# A helical minibinder against an MPN domain-containing protein

The starting design is a 63-residue minibinder whose two helices lie against an MPN domain-containing protein from Xanthomonadaceae.

Target: MVARSHSLALANAPRVLSDDAIRVRDDRVITRALRVLERRASIPGQSLGDVSTCEAFFRLRLGGETREHFEVAFMDGQHRLIAVERLFSGSASGAEVHPRVVVQRALALNAVSVLMAHNHPSGYSEPSAADRAVTARLKSALQLVEVRLLDHFVVTATQAVSMAARGWI

Starting binder: SRAERILARLQRVLEMLEQHRAKTQKKREEDPGNRKYDERFEMIEELIEDIRAFIEELKRELQ

In silico complex, binder last:
Amino acid sequence: MVARSHSLALANAPRVLSDDAIRVRDDRVITRALRVLERRASIPGQSLGDVSTCEAFFRLRLGGETREHFEVAFMDGQHRLIAVERLFSGSASGAEVHPRVVVQRALALNAVSVLMAHNHPSGYSEPSAADRAVTARLKSALQLVEVRLLDHFVVTATQAVSMAARGWI
Amino acid sequence: SRAERILARLQRVLEMLEQHRAKTQKKREEDPGNRKYDERFEMIEELIEDIRAFIEELKRELQ
């Protein structure tokens, strides 16, 4: 009987399958996919407004996380992705999300627009009233400094829900 | 330079925030008890303080 083994070009997996080896292989595939998406987003003239690409990007970053994280993707005036930063962790409720921090990072990076995302480890993808309130506060703060909030995604392992598509931005 | 471009943007943003503060203060006076204008005014005040600090930090880096 032949022992089952898995090997990916980007993974250092043993020939014998283990749960840890599967996780390492999958993480390397995810990291490569994210690097490709980030590189594409950094090229002038490439789409950064494509909702499905944004959904895939944030699902890859956040969909497997077991704690809540709040991330911001910062874009420049040429529509290039400057950076993605994980600014808050733990509870992503309005009490822990600080608009001043997001504004400070946007101005330090010379960003003109942002995309935001946070995950629900529970798997419940519907944005809460608290999520909507936080989004409104962030939109208001960013508008004051001429940074456009493009969207806020609520992410689970299986989907990402756009708050802009819901008309809430 | 990049730092000079950021500094110029921050100085323009500060000027705009000061205008927003004045407009929001008028709205607070015209509609007392509307907590939304109080909250907006407080946010603008905090942003002005942060932006001024950032401007001073960048000026020191450019010297």

Helix 1 runs past target residues 107–111 and 144–146, while helix 2 covers target residues 100–108 and reaches A141 and L144. The site is largely nonpolar, with the target's R100, N110 and E146 offering polar partners. The structures are predictions, and every effect on binding is a judgment computed from a model's rating of the interface, with nothing measured. Each variant is made from the baseline, the best design so far, and compared with it.

## Helix 1 and its neighbors on helix 2

What does R9->S/M43->Y do? The variant is far inferior by the score, and the model cannot place it reliably. In the baseline, R9 on helix 1 hydrogen-bonds to the target's N110 and the backbone of A111, while M43 on helix 2 rests against target A141. Serine is probably too short for those bonds, and tyrosine is stiffer and bulkier than methionine, but either mutation could be responsible.

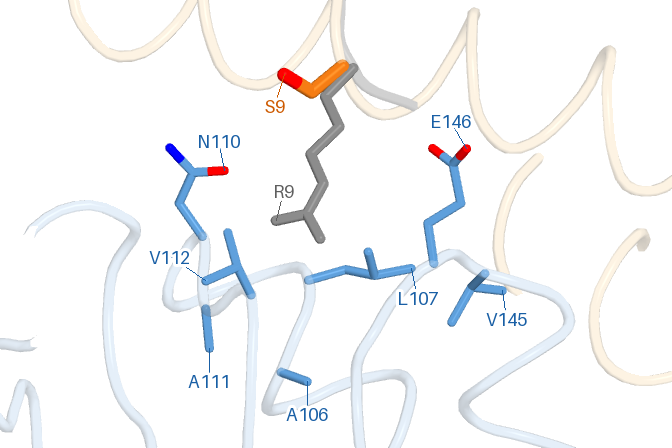
R9->S laid onto the baseline pose near target N110 and A111, with the old side chain gray, the new one orange and target residues blue. These views use one predicted model apiece and draw its polar contacts as dashes; a bond that most other predictions lack is treated as absent in the text.

Does swapping isomers with L10->I matter? Predicted binding is weaker. Both side chains meet target L107, and binder L47 even gains a contact with target R100, so the contacts do not explain the loss. Isoleucine branches close to the backbone, which may fit this helical position less well.

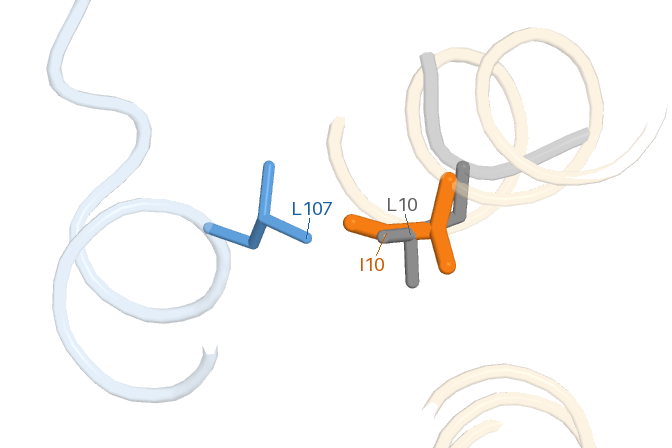
L10->I beside target L107.

How does H20->K fare, farther along helix 1? It is superior by the score and becomes the baseline. Histidine lies against target L144, whereas lysine only grazes it. Elsewhere, binder I51 gains target L107 and binder L17 loses target V145. The benefit may come from a small resettling of the helices, or from lysine's greater preference for helical structure.

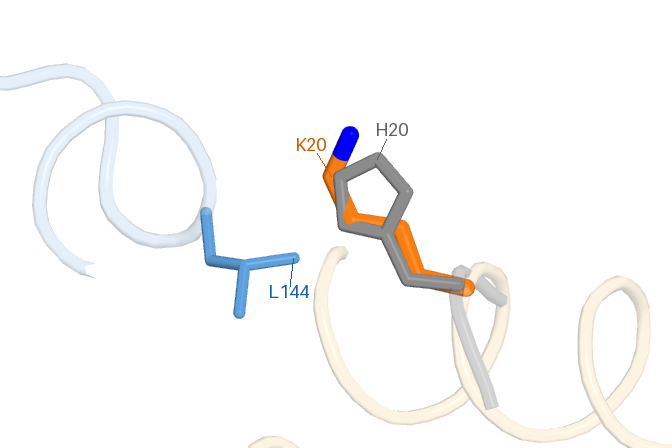
H20->K beside target L144.

What about larger rings on both helices, I6->H/L47->W? The variant is predicted to bind much more weakly. H6 keeps isoleucine's contact with target N110, adds A108 and hydrogen-bonds to the backbone of L107. W47 reaches target A141 and V145 as well as leucine's partners, V103 and L144. However, binder L17 and M43 both lose target L144, and M43 loses A141 too. Tryptophan may be crowding out its neighbors, although its effect cannot be separated from histidine's.

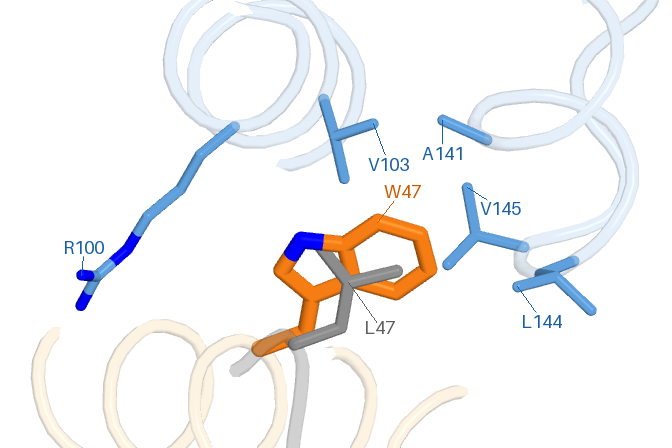
L47->W among target V103, A141, L144 and V145.

How does helix 1 respond to I6->E/L17->G? The score falls steeply, and no dependable binding arrangement emerges. Glutamate puts a charge where I6 lies against target N110. Glycine removes the side chain that meets target L144 and also tends to loosen helices. Both are plausible costs.

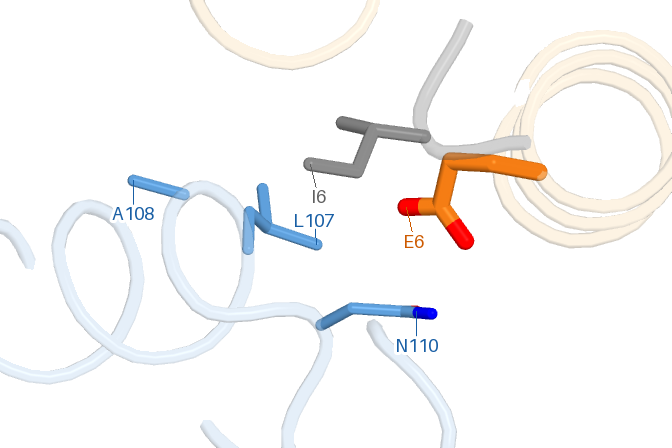
I6->E near target L107, A108 and N110.

Can one side chain grow while its neighbor shrinks, as in V13->I/L17->A? This pair is far inferior by the score. I13 keeps valine's contact with target V145 and adds E146, but A17 no longer reaches target L144. Binder K20 moves closer to L144, while M16 loses target V145 and E146, and the binder's own E46 loses its salt bridge to target R100. Lost nonpolar cover at position 17 is one likely cause, though isoleucine may also displace M16.

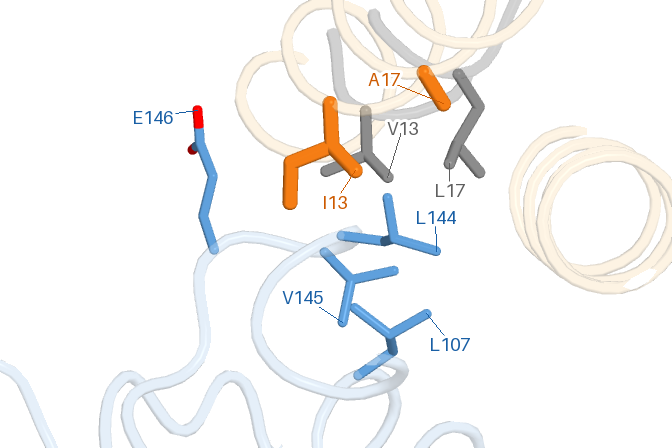
V13->I/L17->A near target L144, V145 and E146.

What happens with R5->A, near the start of helix 1? The score is essentially unchanged, and the baseline stays. Neither side chain holds a lasting contact with the target, which suggests that this arginine contributes little to the interface.

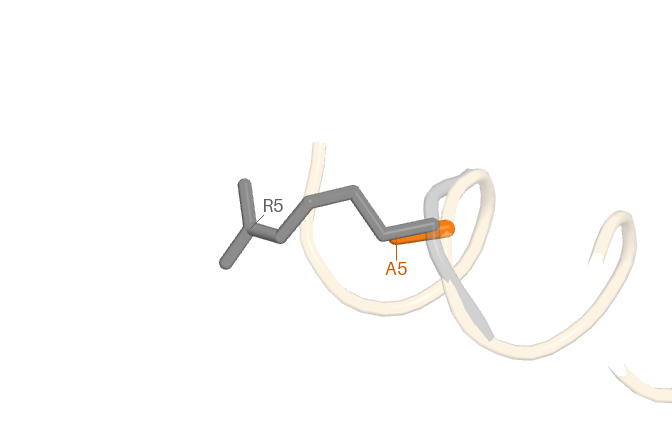
R5->A, with no target residue near enough to draw.

## Helix 2 and the surface around target R100 and L144

What follows from placing amides on helix 2 with I44->Q/L47->Q? The variant is far inferior by the score and cannot be positioned with confidence. Both original residues contact target L144, and L47 also meets V103. These hydrocarbon side chains offer glutamine no hydrogen-bond partners, so burying its amide there is probably costly.

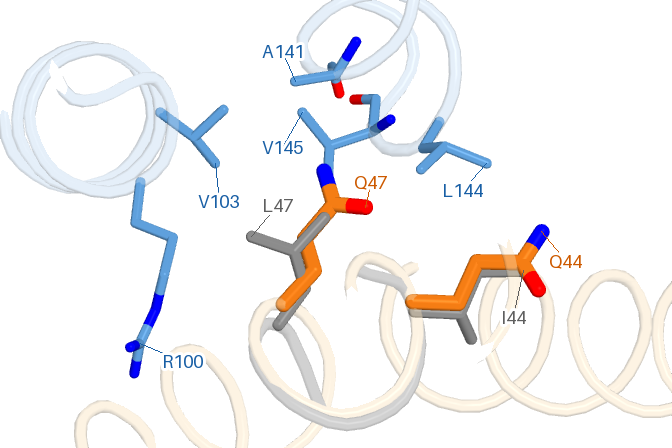
I44->Q/L47->Q laid onto the baseline pose near target V103 and L144.

And I44->N/E46->R? Predicted binding is again much weaker, with the binder's placement uncertain. Asparagine makes the contact with target L144 polar, while arginine replaces a salt-bridge partner of target R100 with a like charge. Poor nonpolar contact, repulsion or both could account for the result.

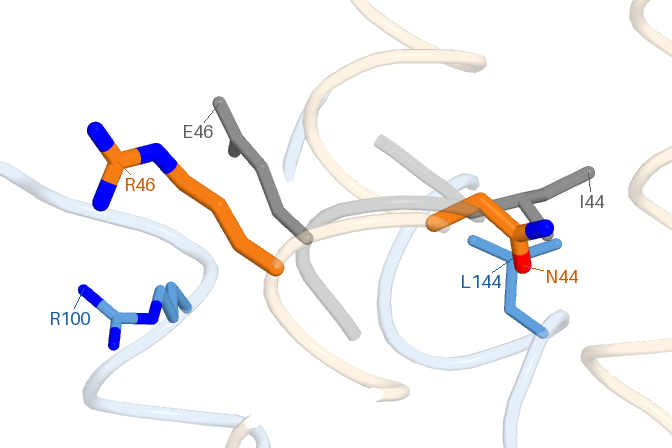
I44->N/E46->R near target L144 and R100.

What does the nonpolar substitution R40->I bring? The variant is about level by the score and is not kept. Arginine only brushes target L144, and isoleucine makes no consistent contact. Position 40 seems too peripheral for a short nonpolar side chain to add anything.

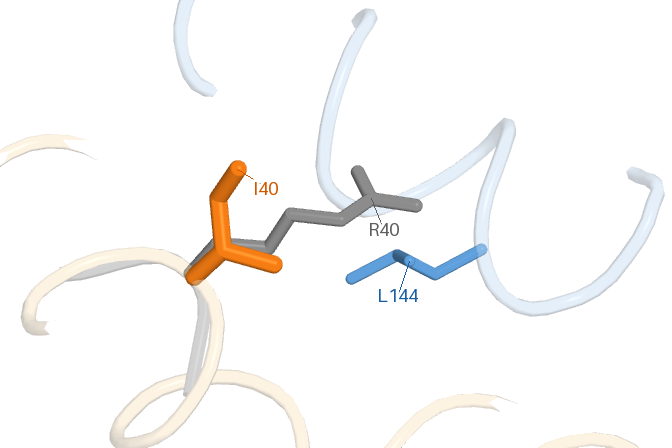
R40->I near target L144.

Is there room for the aromatic pair K20->W/D50->Y? The variant is predicted to bind far more weakly, and the model finds no convincing placement. D50 on helix 2 forms a salt bridge with target R100 and a hydrogen bond with Q104, and tyrosine gives up the charge. Tryptophan also adds bulk where K20 skims target L144, so the loss cannot be assigned to D50 alone.

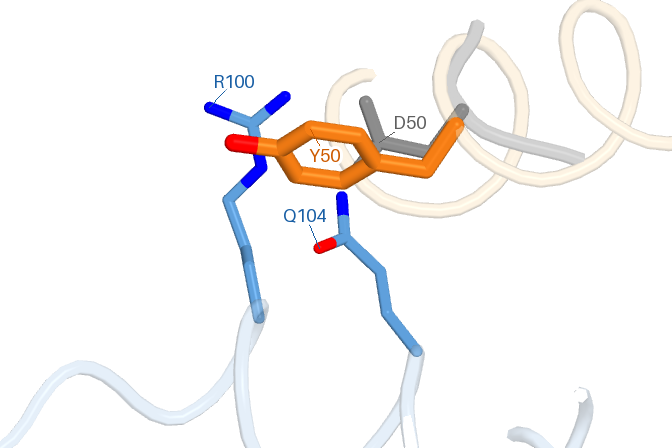
D50->Y laid onto the baseline pose near target R100 and Q104.

What if M43->K is made by itself? It is far inferior by the score, with no reliable bound structure. Methionine nestles among the target's P99, A141 and L144. Lysine is similarly long and flexible, but its charged tip probably suits this nonpolar spot poorly, especially with target R100 and R137 nearby.

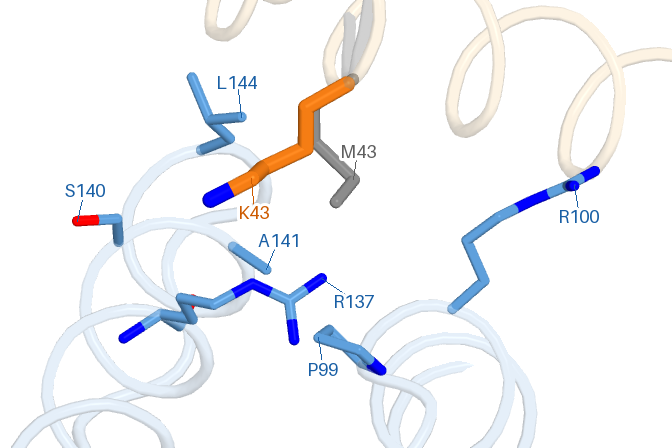
M43->K laid onto the baseline pose near target P99, R100, R137, A141 and L144.

How does E18->R/E46->L compare? The variant is predicted to bind more tightly and becomes the baseline. Position 18 on helix 1 stays clear of the target either way. L46 gives up glutamate's salt bridge but still lies against target R100, perhaps along the hydrocarbon part of its side chain. Binder K20 settles onto target L144, while M43 loses target A141. This salt bridge appears dispensable, although the gain could come from either mutation.

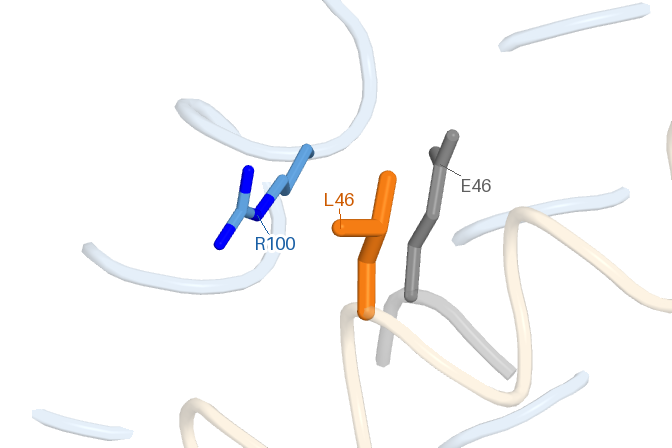
E46->L beside target R100.

What comes of trimming helix 2 with I44->T/F54->L? The result is inferior by the score. Threonine makes only a glancing contact with target L144, which isoleucine covers more fully. At position 54, a light touch on target L107 gives way to a light touch on Q104. Binder L17 regains target V145, but that apparently does not offset the smaller side chains.

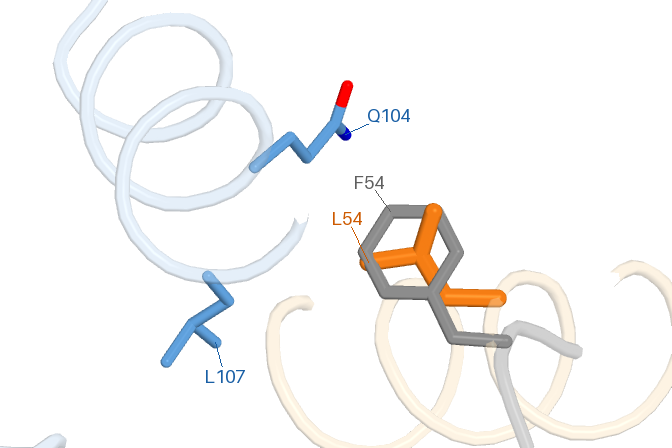
F54->L near target Q104 and L107.

Where does R40->D/I44->V leave the design? It is predicted to bind far more weakly. V44 still meets target L144, and D40 loses only arginine's faint contact with it, so the contacts poorly explain so large a drop. Since isoleucine is tolerated at position 40, the cause may be aspartate's charge or low helix preference, valine's smaller size, or a combination.

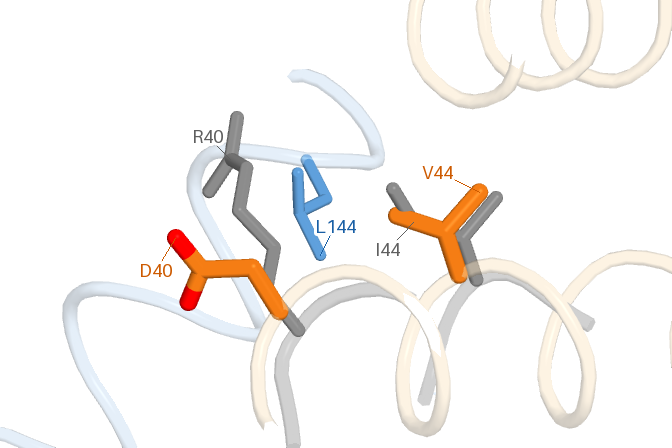
R40->D/I44->V near target L144.

## Along helix 1 and the outer faces

What is the effect of R9->Y/V13->I? The variant is far inferior by the score, and the binder adopts a different pose. R9's hydrogen bonds to target N110 and A111 disappear, as does the contact of position 13 with target V145. Instead, Y9 meets target L37 and A56, and I13 meets L37. Those bonds may help fix the binder's position, but V13->I also appeared in an earlier unfavorable pair and remains a suspect.

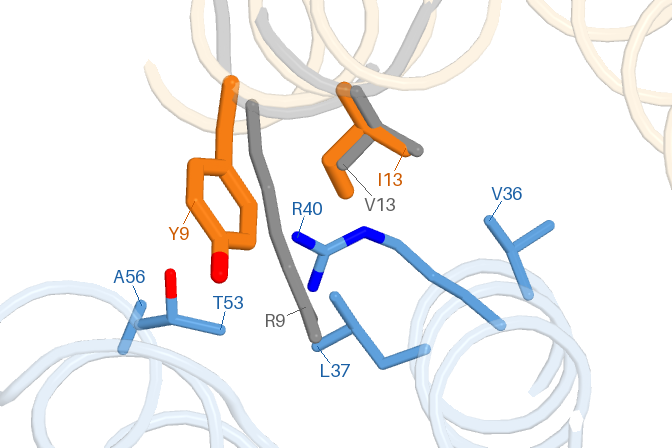
R9->Y/V13->I near target L37 and A56, with the old binder laid onto the new pose.

How does L10->A/M16->L turn out? Superior by the score, it becomes the baseline. A10 gives up the contact with target L107, and L16 keeps target E146 while losing V145. Meanwhile, binder R2 gains a hydrogen bond to the backbone of target L109, and binder L17 regains target V145. Helix 1 may seat better with these side chains, though neither mutation is tested alone. Alanine's strong helix preference could also help explain why it is tolerated where isoleucine scores worse.

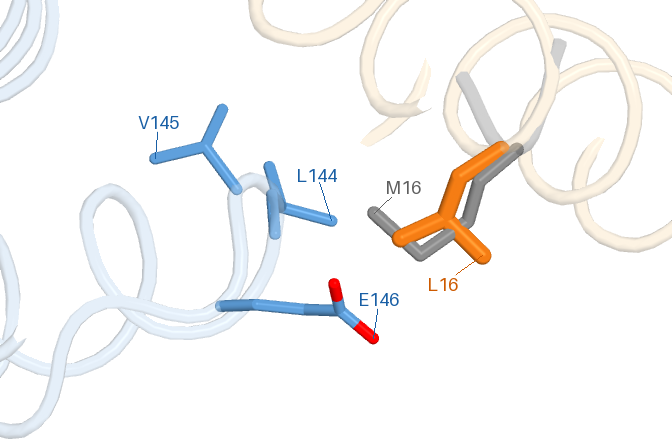
M16->L near target V145 and E146.

Does removing two binder charges with E15->A/E56->A make a difference? Predicted binding hardly changes, and the baseline is retained. These positions, one on each helix, do not engage the target before or after, which probably explains the indifference.

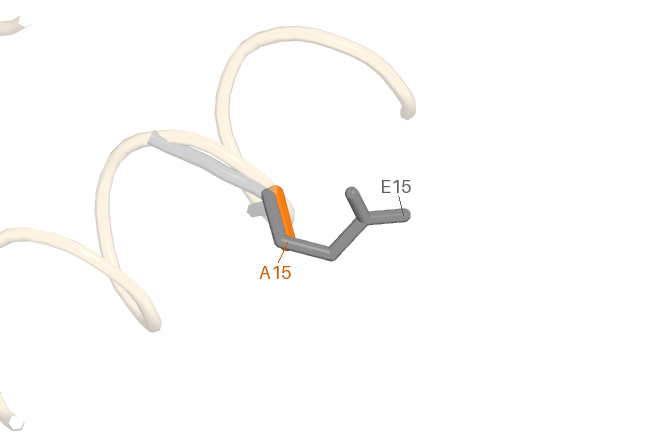
E15->A, with no target residue close enough to show.

## What this target wants from a binder

The best design carries L10->A/M16->L/E18->R/H20->K/E46->L. It is far superior to the start by the score, and its interface is predicted with confidence.

Final binder: SRAERILARAQRVLELLRQKRAKTQKKREEDPGNRKYDERFEMIELLIEDIRAFIEELKRELQ

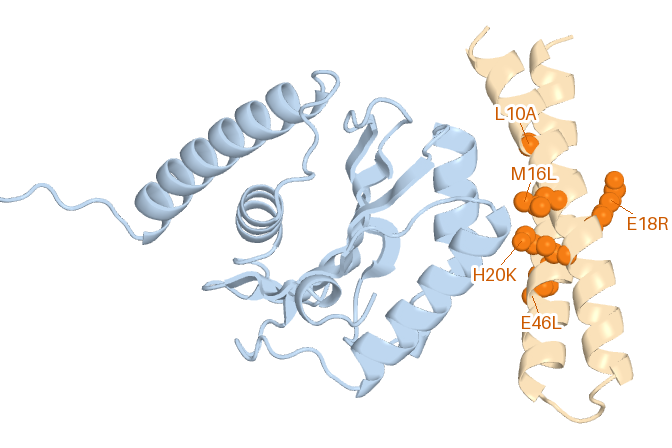
The final complex, with the target pale blue, the binder pale orange and side chains that differ from the start as orange spheres.

The predictions favor a nonpolar center with polar contacts around it. Binder V13, L17, I44 and L47 cover the target's V103, L144 and V145, while I51 and F54 meet its L107 and I6 lies against its N110. The favored polar partners are binder R9 for target N110 and the A111 backbone, R2 for the L109 backbone, and D50 for R100. Position 46 can meet target R100 with leucine, and the best design combines alanine at 10, leucine at 16 and lysine at 20. Binder positions 5, 15 and 56 tolerate alanine.

The predictions argue against lysine at 43, even though M43 is not a steady contact in the final model, and against isoleucine at 10. They also disfavor shrinking L17 or I44, making positions 44 and 47 polar, putting tryptophan at 47 or arginine at 46, and replacing R9 or D50. These latter warnings rest on paired mutations, so each is less certain for the individual residue.